The target is a redoxin domain-containing protein from Chloroflexota, possibly a single domain of it. Its site combines a partly hydrophobic helical face, neighbouring loops and several strands.

Target sequence: MTTEGPAPAVTLKAIGHGRQLTFNALGTPAVVMCVARESSDQPQAVVDVVREKWRDAAKVMIVNVADGRAFPKLIHKVAEQIMKSSYNDAVAGLEPGMKPEDYVLIAPDWDGKLLKPLGFEDVSKQMGVAVIDGSGNLVGTYQGDDAPGQTVVMVEKALGT

The starting design is a 94-residue minibinder: SRRRRRRRARRRANRKYQRKAFKELLKEELKENKKGKGKKKKKKKKKKKKLKKKAKHSSSSDMEYFIRLIANGDYEELVDILIEYFDNIADSVL

Backbone model:
Amino acid sequence: MTTEGPAPAVTLKAIGHGRQLTFNALGTPAVVMCVARESSDQPQAVVDVVREKWRDAAKVMIVNVADGRAFPKLIHKVAEQIMKSSYNDAVAGLEPGMKPEDYVLIAPDWDGKLLKPLGFEDVSKQMGVAVIDGSGNLVGTYQGDDAPGQTVVMVEKALGT
Amino acid sequence: SRRRRRRRARRRANRKYQRKAFKELLKEELKENKKGKGKKKKKKKKKKKKLKKKAKHSSSSDMEYFIRLIANGDYEELVDILIEYFDNIADSVL
């Protein structure tokens, strides 16, 4: 599957501050991390290497997409309240000057409307990562054993370095 | 990572009250859903057919598990699963 071309024209709403994230029109190069509950501990290694190289969210966004396809609709409201509690804890840990709208980007994908076009059929064993450039084009996707390393490569391509 | 450990400790200290609140919210949501139906309906048993939709492979088995937790009233386990999932995500922001 080719990974070039426009990123999906899909909008998800971030928890807490409610920022609307339209993935072909984010305006900033973005690392889009896609996880299920079983792989939810994997994104930390990606964030660490990305922020070591690009600390400023104005240059590289990081978005956490929570795969919600396994959760019945009956519990979506409770799940969002739990997500908001976790979001508030993350906001409490920000350094002065870090805006939550820039640094705490968590969005559920209840129906897979982003995850499916990105080609992430199942992220329960391994997270997926997509990198989108500042023009809204998909630089690449990756799902495998080296998500931190491949993410850095894709971000470098997105930035022209 | 020291900042992440501090966040985890704060969350752990608050979890007793949060679990109770989330369980009560879940119970209220389930009551409102039953009100919308108005009465018990006998559900026809349909032969299971595999859906061709790709998104339902592993998600369908997990979906059935969560539906069973709800049906059995195992709300504490469901809330714990959701808390662990979203706390892990919140540790991976910035």

Binder helix 1 runs along the target from L74 to E95, helix 3 covers the target loop from A70 to P72, and helix 4 lies against target I82 and reaches the strands around target N64 and I106. Every binding verdict here comes from a prediction, with structures and outcomes alike computed rather than measured. Each mutant is compared with the parent, the best design so far. Swaps are always in the binder, and target residues are marked as such.

The first mutant swaps R to Y at position 15 and F to W at position 22, both in helix 1. Against the target, it is predicted to perform on par with the parent. W22 keeps the contact with target I82 and adds target S85, while Y15 gives up only glancing contacts. Neither swap is kept.

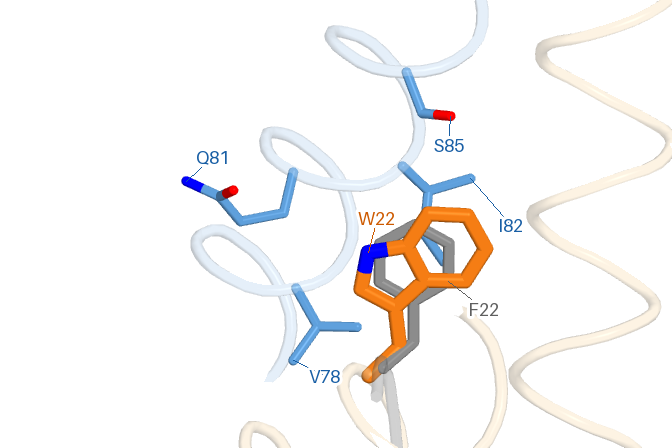
F to W at position 22 beside target V78, Q81, I82 and S85, with the old side chain gray, the new one orange and target residues blue. Only one of the repeated predictions is pictured each time, with dashes for its possible hydrogen bonds; the description keeps to bonds found in a majority of the models.

With R to A at position 7 and S to G at position 59, predicted affinity stays at the parent's level. R7 in helix 1 only grazes target D89 and G93, as S59 in helix 3 does target R69, so there is probably little to lose. The parent stays.

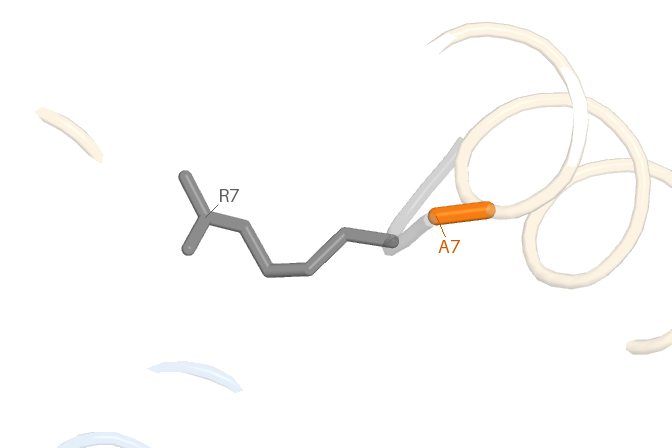
R to A at position 7, with the old binder laid onto the new pose and no target residue near enough to draw.

Swapping L to Y at position 25 and N to A at position 88 brings no real change in predicted binding. Y25 adds target K77 to its contacts with target V78 and Q81. A88 still rests on target S40 but loses the hydrogen bond, which is either dispensable or offset. Neither swap is retained.

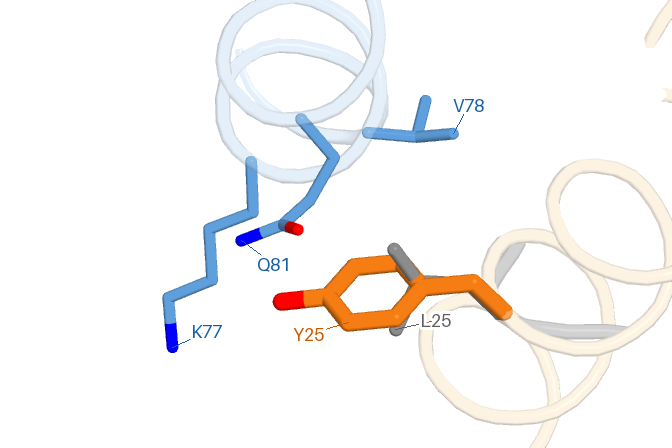
L to Y at position 25, with target K77, V78 and Q81.

In the mutant with I to F at position 70 and I to M at position 89, the modelled hold on the target is weaker. F70 touches target L74 as well as I75. M89 leaves target I106 and reaches target V65 and M83, while binder I67 and L78 lose their packing. The larger side chains may unseat their neighbours, though neither is tested alone. Both are dropped.

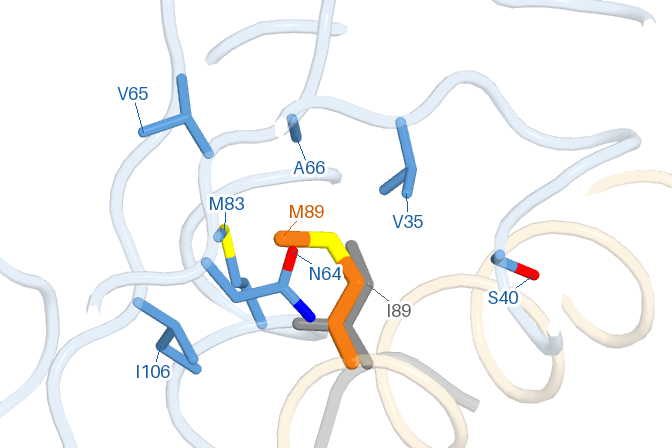
I to M at position 89, with target V35, N64, V65, A66, M83 and I106.

Combining R to W at position 4, L to S at position 26 and D to P at position 87 is likely a large setback. W4 loses the salt bridge to target D48, S26 hardly reaches target V78, and P87 loses the hydrogen bond to target S86. Proline may also distort helix 4, since it lacks a backbone amide hydrogen. The parent stands.

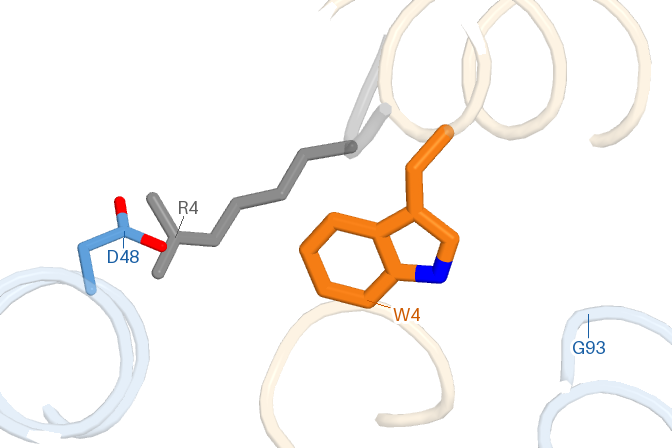
R to W at position 4, with target D48 and G93 and the old binder laid onto the new pose.

The mutant with F to L at position 22, L to I at position 25 and L to Y at position 26 is predicted to perform worse than the parent. L22 trades target I82 for target V78, I25 loses target Q81, and Y26 finds no stable partner. Together the swaps seem to loosen the fit of helix 1 against the target helix, and none is kept.

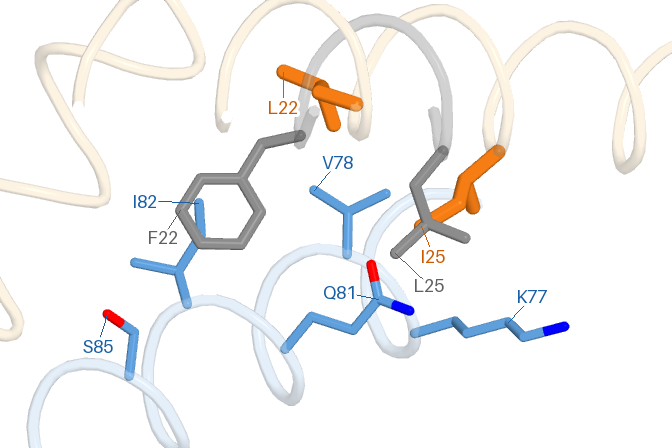
F to L at position 22 and L to I at position 25, with target K77, V78, Q81, I82 and S85.

With G to R at position 36, V to T at position 93 and L to D at position 94, computed affinity is retained. Loop position 36 stays off the target, and T93 fits against target V104 and I106 like the similarly shaped valine. D94 loses packing on target M98 and Y103 and hydrogen bonds to target R51 and Y103, suggesting that the binder's tip contributes little. The parent is unchanged.

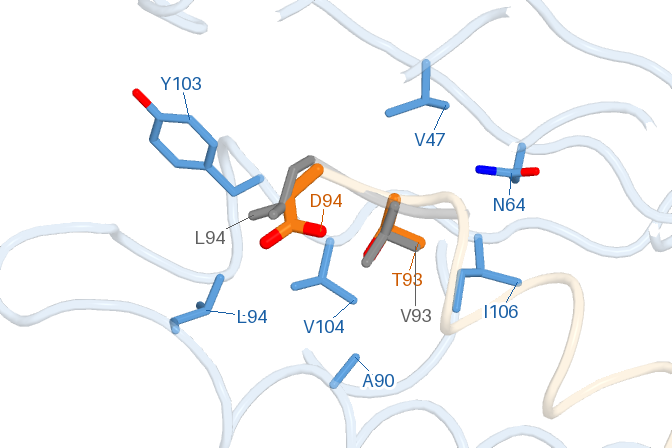
V to T at position 93 and L to D at position 94, with target V47, N64, Y103, V104 and I106.

Swapping E to V at position 29, L to Y at position 82 and Y to H at position 85 brings a large decrease in predicted binding. Y85 hydrogen-bonds to the backbone of target V35 and D67 and nestles among target A36, R37, S40, A66 and F71. The shorter histidine keeps only target A36 and R37. That is a plausible cause, but V29 also loses the salt bridge to target K77, and Y82 loses target A79. All are discarded.

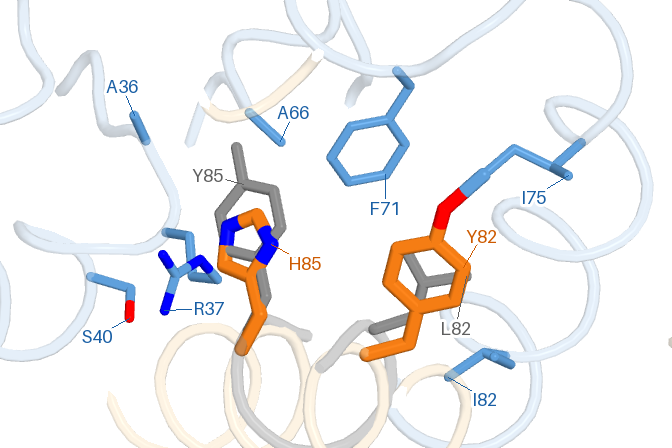
Y to H at position 85 and L to Y at position 82, with target A36, R37, S40, A66, F71, I75 and I82.

In the mutant with S to A at position 58, I to P at position 83 and F to T at position 86, the predicted hold is far weaker. The binder cannot be placed reliably, so its new contacts are unknown. In the parent, S58 is off the interface, I83 touches target I82, and F86 covers target A79, I82 and M83. Proline may break helix 4, and threonine also favors helices poorly. The parent remains.

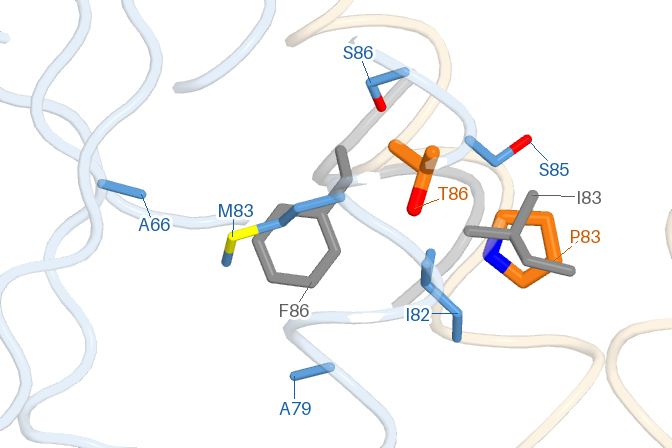
F to T at position 86 and I to P at position 83, with target A79, I82, M83 and S86.

Pairing F to Y at position 66 with S to G at position 92 is likely an improvement. In helix 3, Y66 keeps its ring against target A70, F71 and P72 and gains a hydrogen bond to target R37, presumably through the new hydroxyl. G92 gives up hydrogen bonds to target Q44 and N64, while the backbone of binder I89 gains one to target N64. Either swap could be responsible, and both enter the new parent.

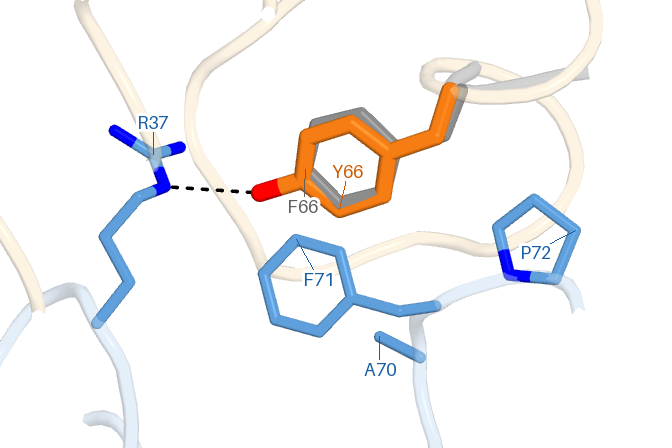
F to Y at position 66, with target R37, A70, F71 and P72.

The mutant with Q to R at position 18, I to V at position 89 and V to T at position 93 is predicted to outperform that parent. The longer R18 hydrogen-bonds to target S85 and S86, where glutamine only brushes the former. V89 keeps target N64, A66 and I106. T93 exchanges packing on the strands for a hydrogen bond to the backbone of target Y103. The added polar contacts may explain the gain, though no swap is isolated. All three carry forward.

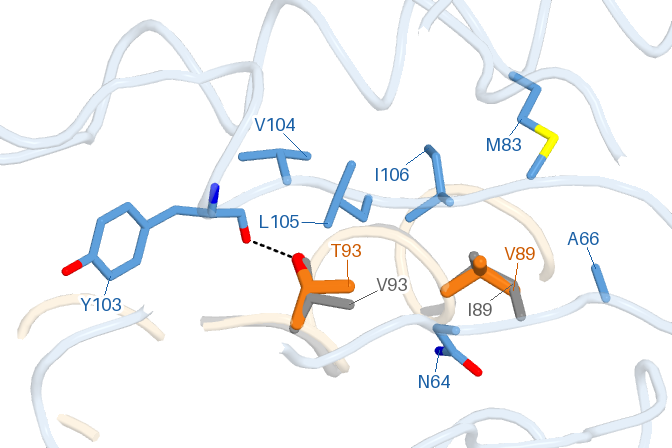
V to T at position 93 and I to V at position 89, with target N64, A66, Y103, V104 and I106.

With R to A at position 12, M to S at position 63 and L to D at position 94, expected affinity holds steady. Position 12 is off the interface. S63 keeps target A70 but loses target F71 and P72, and D94 leaves target A90, L94 and Y103. Neither hydrophobic side chain appears essential, and the parent stays.

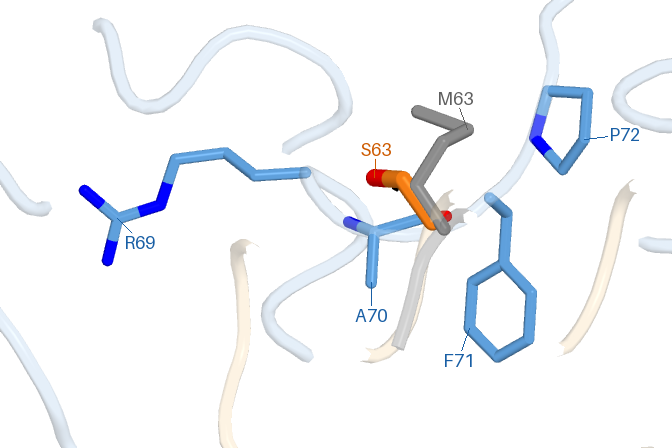
M to S at position 63, with target R69, A70, F71 and P72.

Swapping S to A at position 59 and L to D at position 94 produces no clear change in computed binding. A59 merely skims target S124, and D94 again trades leucine's packing for faint contact with target V47 and R51. Both positions look peripheral, and neither swap is adopted.

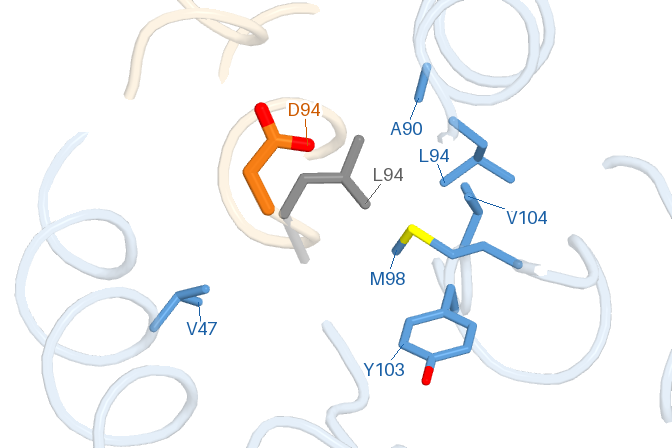
L to D at position 94, with target V47, A90, L94, M98, Y103 and V104.

In the mutant with N to T at position 14 and I to L at position 67, the modelled hold is essentially unchanged. Position 14 has no lasting target contact, and L67 leans on target P72 as isoleucine does, consistent with their matching size and hydrophobicity. The parent stands.

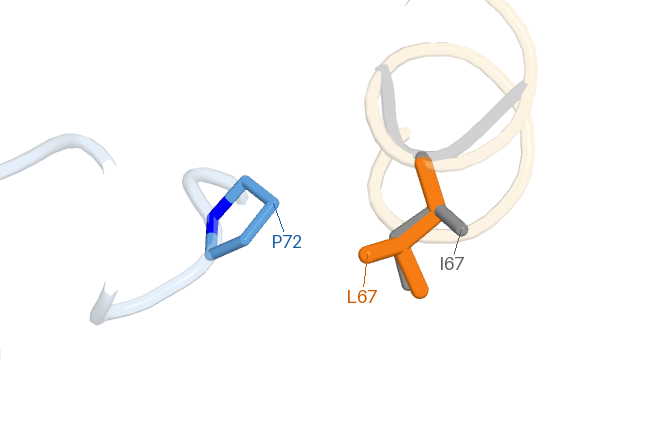
I to L at position 67, with target P72.

Combining K to Q at position 47, F to A at position 86 and L to D at position 94 is likely a wash. Position 47 in helix 2 is off the interface, and D94 again sheds its packing. A86 loses target A79 but still touches target I82 and M83. The ring thus seems dispensable, which casts suspicion on proline in the earlier mutant at positions 83 and 86 without clearing threonine. Nothing is carried forward.

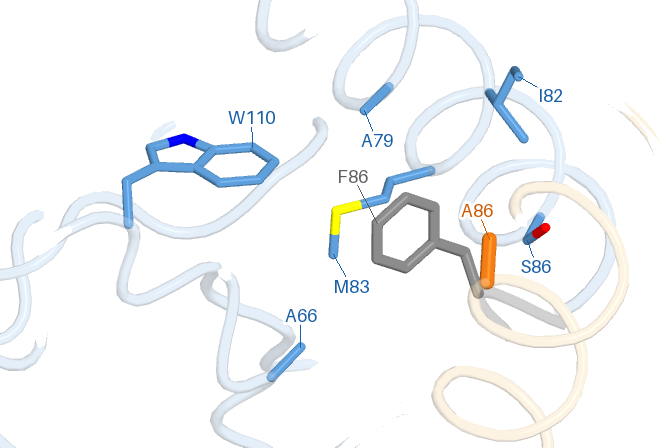
F to A at position 86, with target A66, A79, I82, M83, S86 and W110.

The mutant with F to M at position 22, Y to L at position 85 and D to A at position 87 is predicted to perform far worse than the parent. L85 retains only target F71 and has no hydroxyl to offer the backbone of target V35 and D67. M22 keeps only target I82, and A87 loses the side-chain hydrogen bond to target S86. Losing tyrosine is again a probable cause, though not an isolated one. The swaps are dropped.

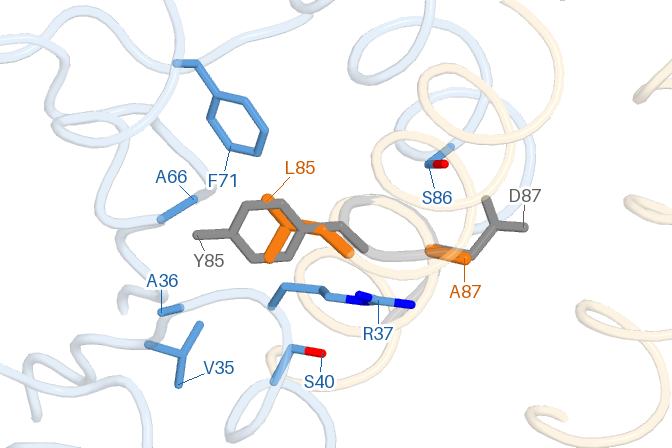
Y to L at position 85 and D to A at position 87, with target V35, A36, R37, S40, A66, F71 and S86.

With L to I at position 82 and L to D at position 94, predicted affinity is retained. Binder I82 meets target F71, A79 and I82 just as leucine does, so this hydrophobic patch seems to accept either isomer. D94 once more makes only slight contact, and the parent remains.

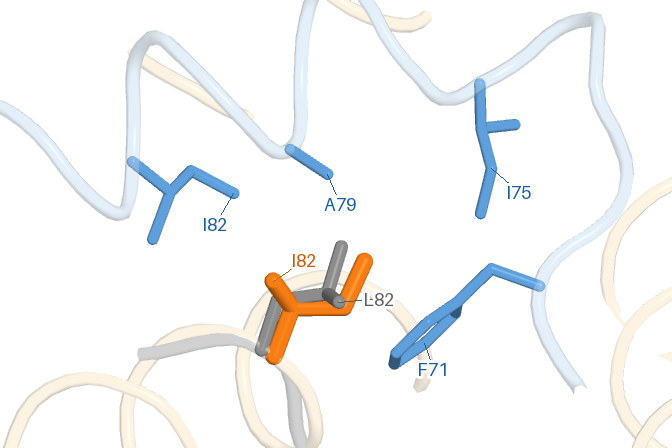
L to I at position 82, with target F71, I75, A79 and I82.

Swapping D to G at position 87 and V to Y at position 89 brings a large decrease in predicted binding. G87 loses the side-chain hydrogen bond to target S86 and may destabilize helix 4. Y89 adds contacts with target V35 and M83, but the binder shifts, and its R4 loses the salt bridge to target D48. The ring may be too bulky for the original seating. Neither swap is kept.

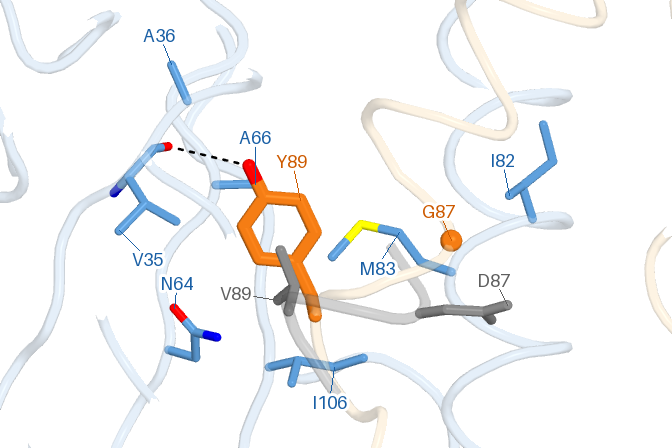
V to Y at position 89 and D to G at position 87, with target V35, N64, A66, M83 and I106.

The best design overall carries R18, Y66, V89, G92 and T93. It is predicted to bind far better than the start, with a confidently modelled interface.

Final sequence: SRRRRRRRARRRANRKYRRKAFKELLKEELKENKKGKGKKKKKKKKKKKKLKKKAKHSSSSDMEYYIRLIANGDYEELVDILIEYFDNVADGTL

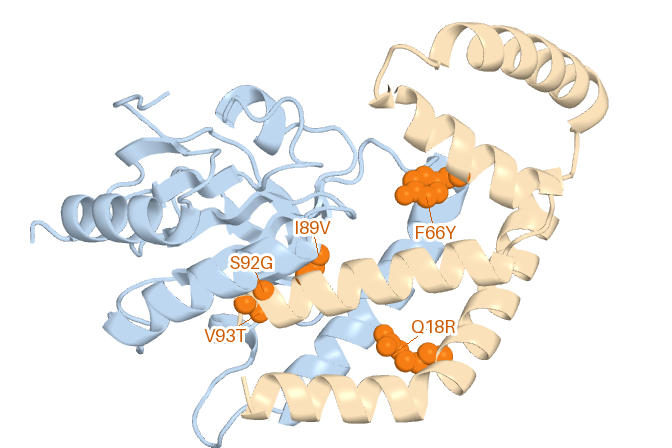
The final complex, with the target pale blue, the binder pale orange and side chains that differ from the start as orange spheres.

The predictions favor an unbroken helix 4 with tyrosine at position 85, its ring packed near target F71 and its hydroxyl reaching the target backbone. Around it they favor a branched aliphatic residue at 82, a compact one at 89, and aspartate at 87 to hydrogen-bond with target S86. On helix 1 they favor keeping F22 and L26 against the hydrophobic target helix and arginines near target D48, D89 and E95. The gains come with Y66 and G92 together, then R18, V89 and T93 together, each set bringing new hydrogen bonds.

Positions 63, 86 and 94 appear to tolerate losing hydrophobic bulk. The predictions disfavor mutants that replace Y85, enlarge position 89, strip the hydrogen-bonding side chain from position 87 or put proline in helix 4. Each of those swaps comes with others, so its individual cost remains an inference.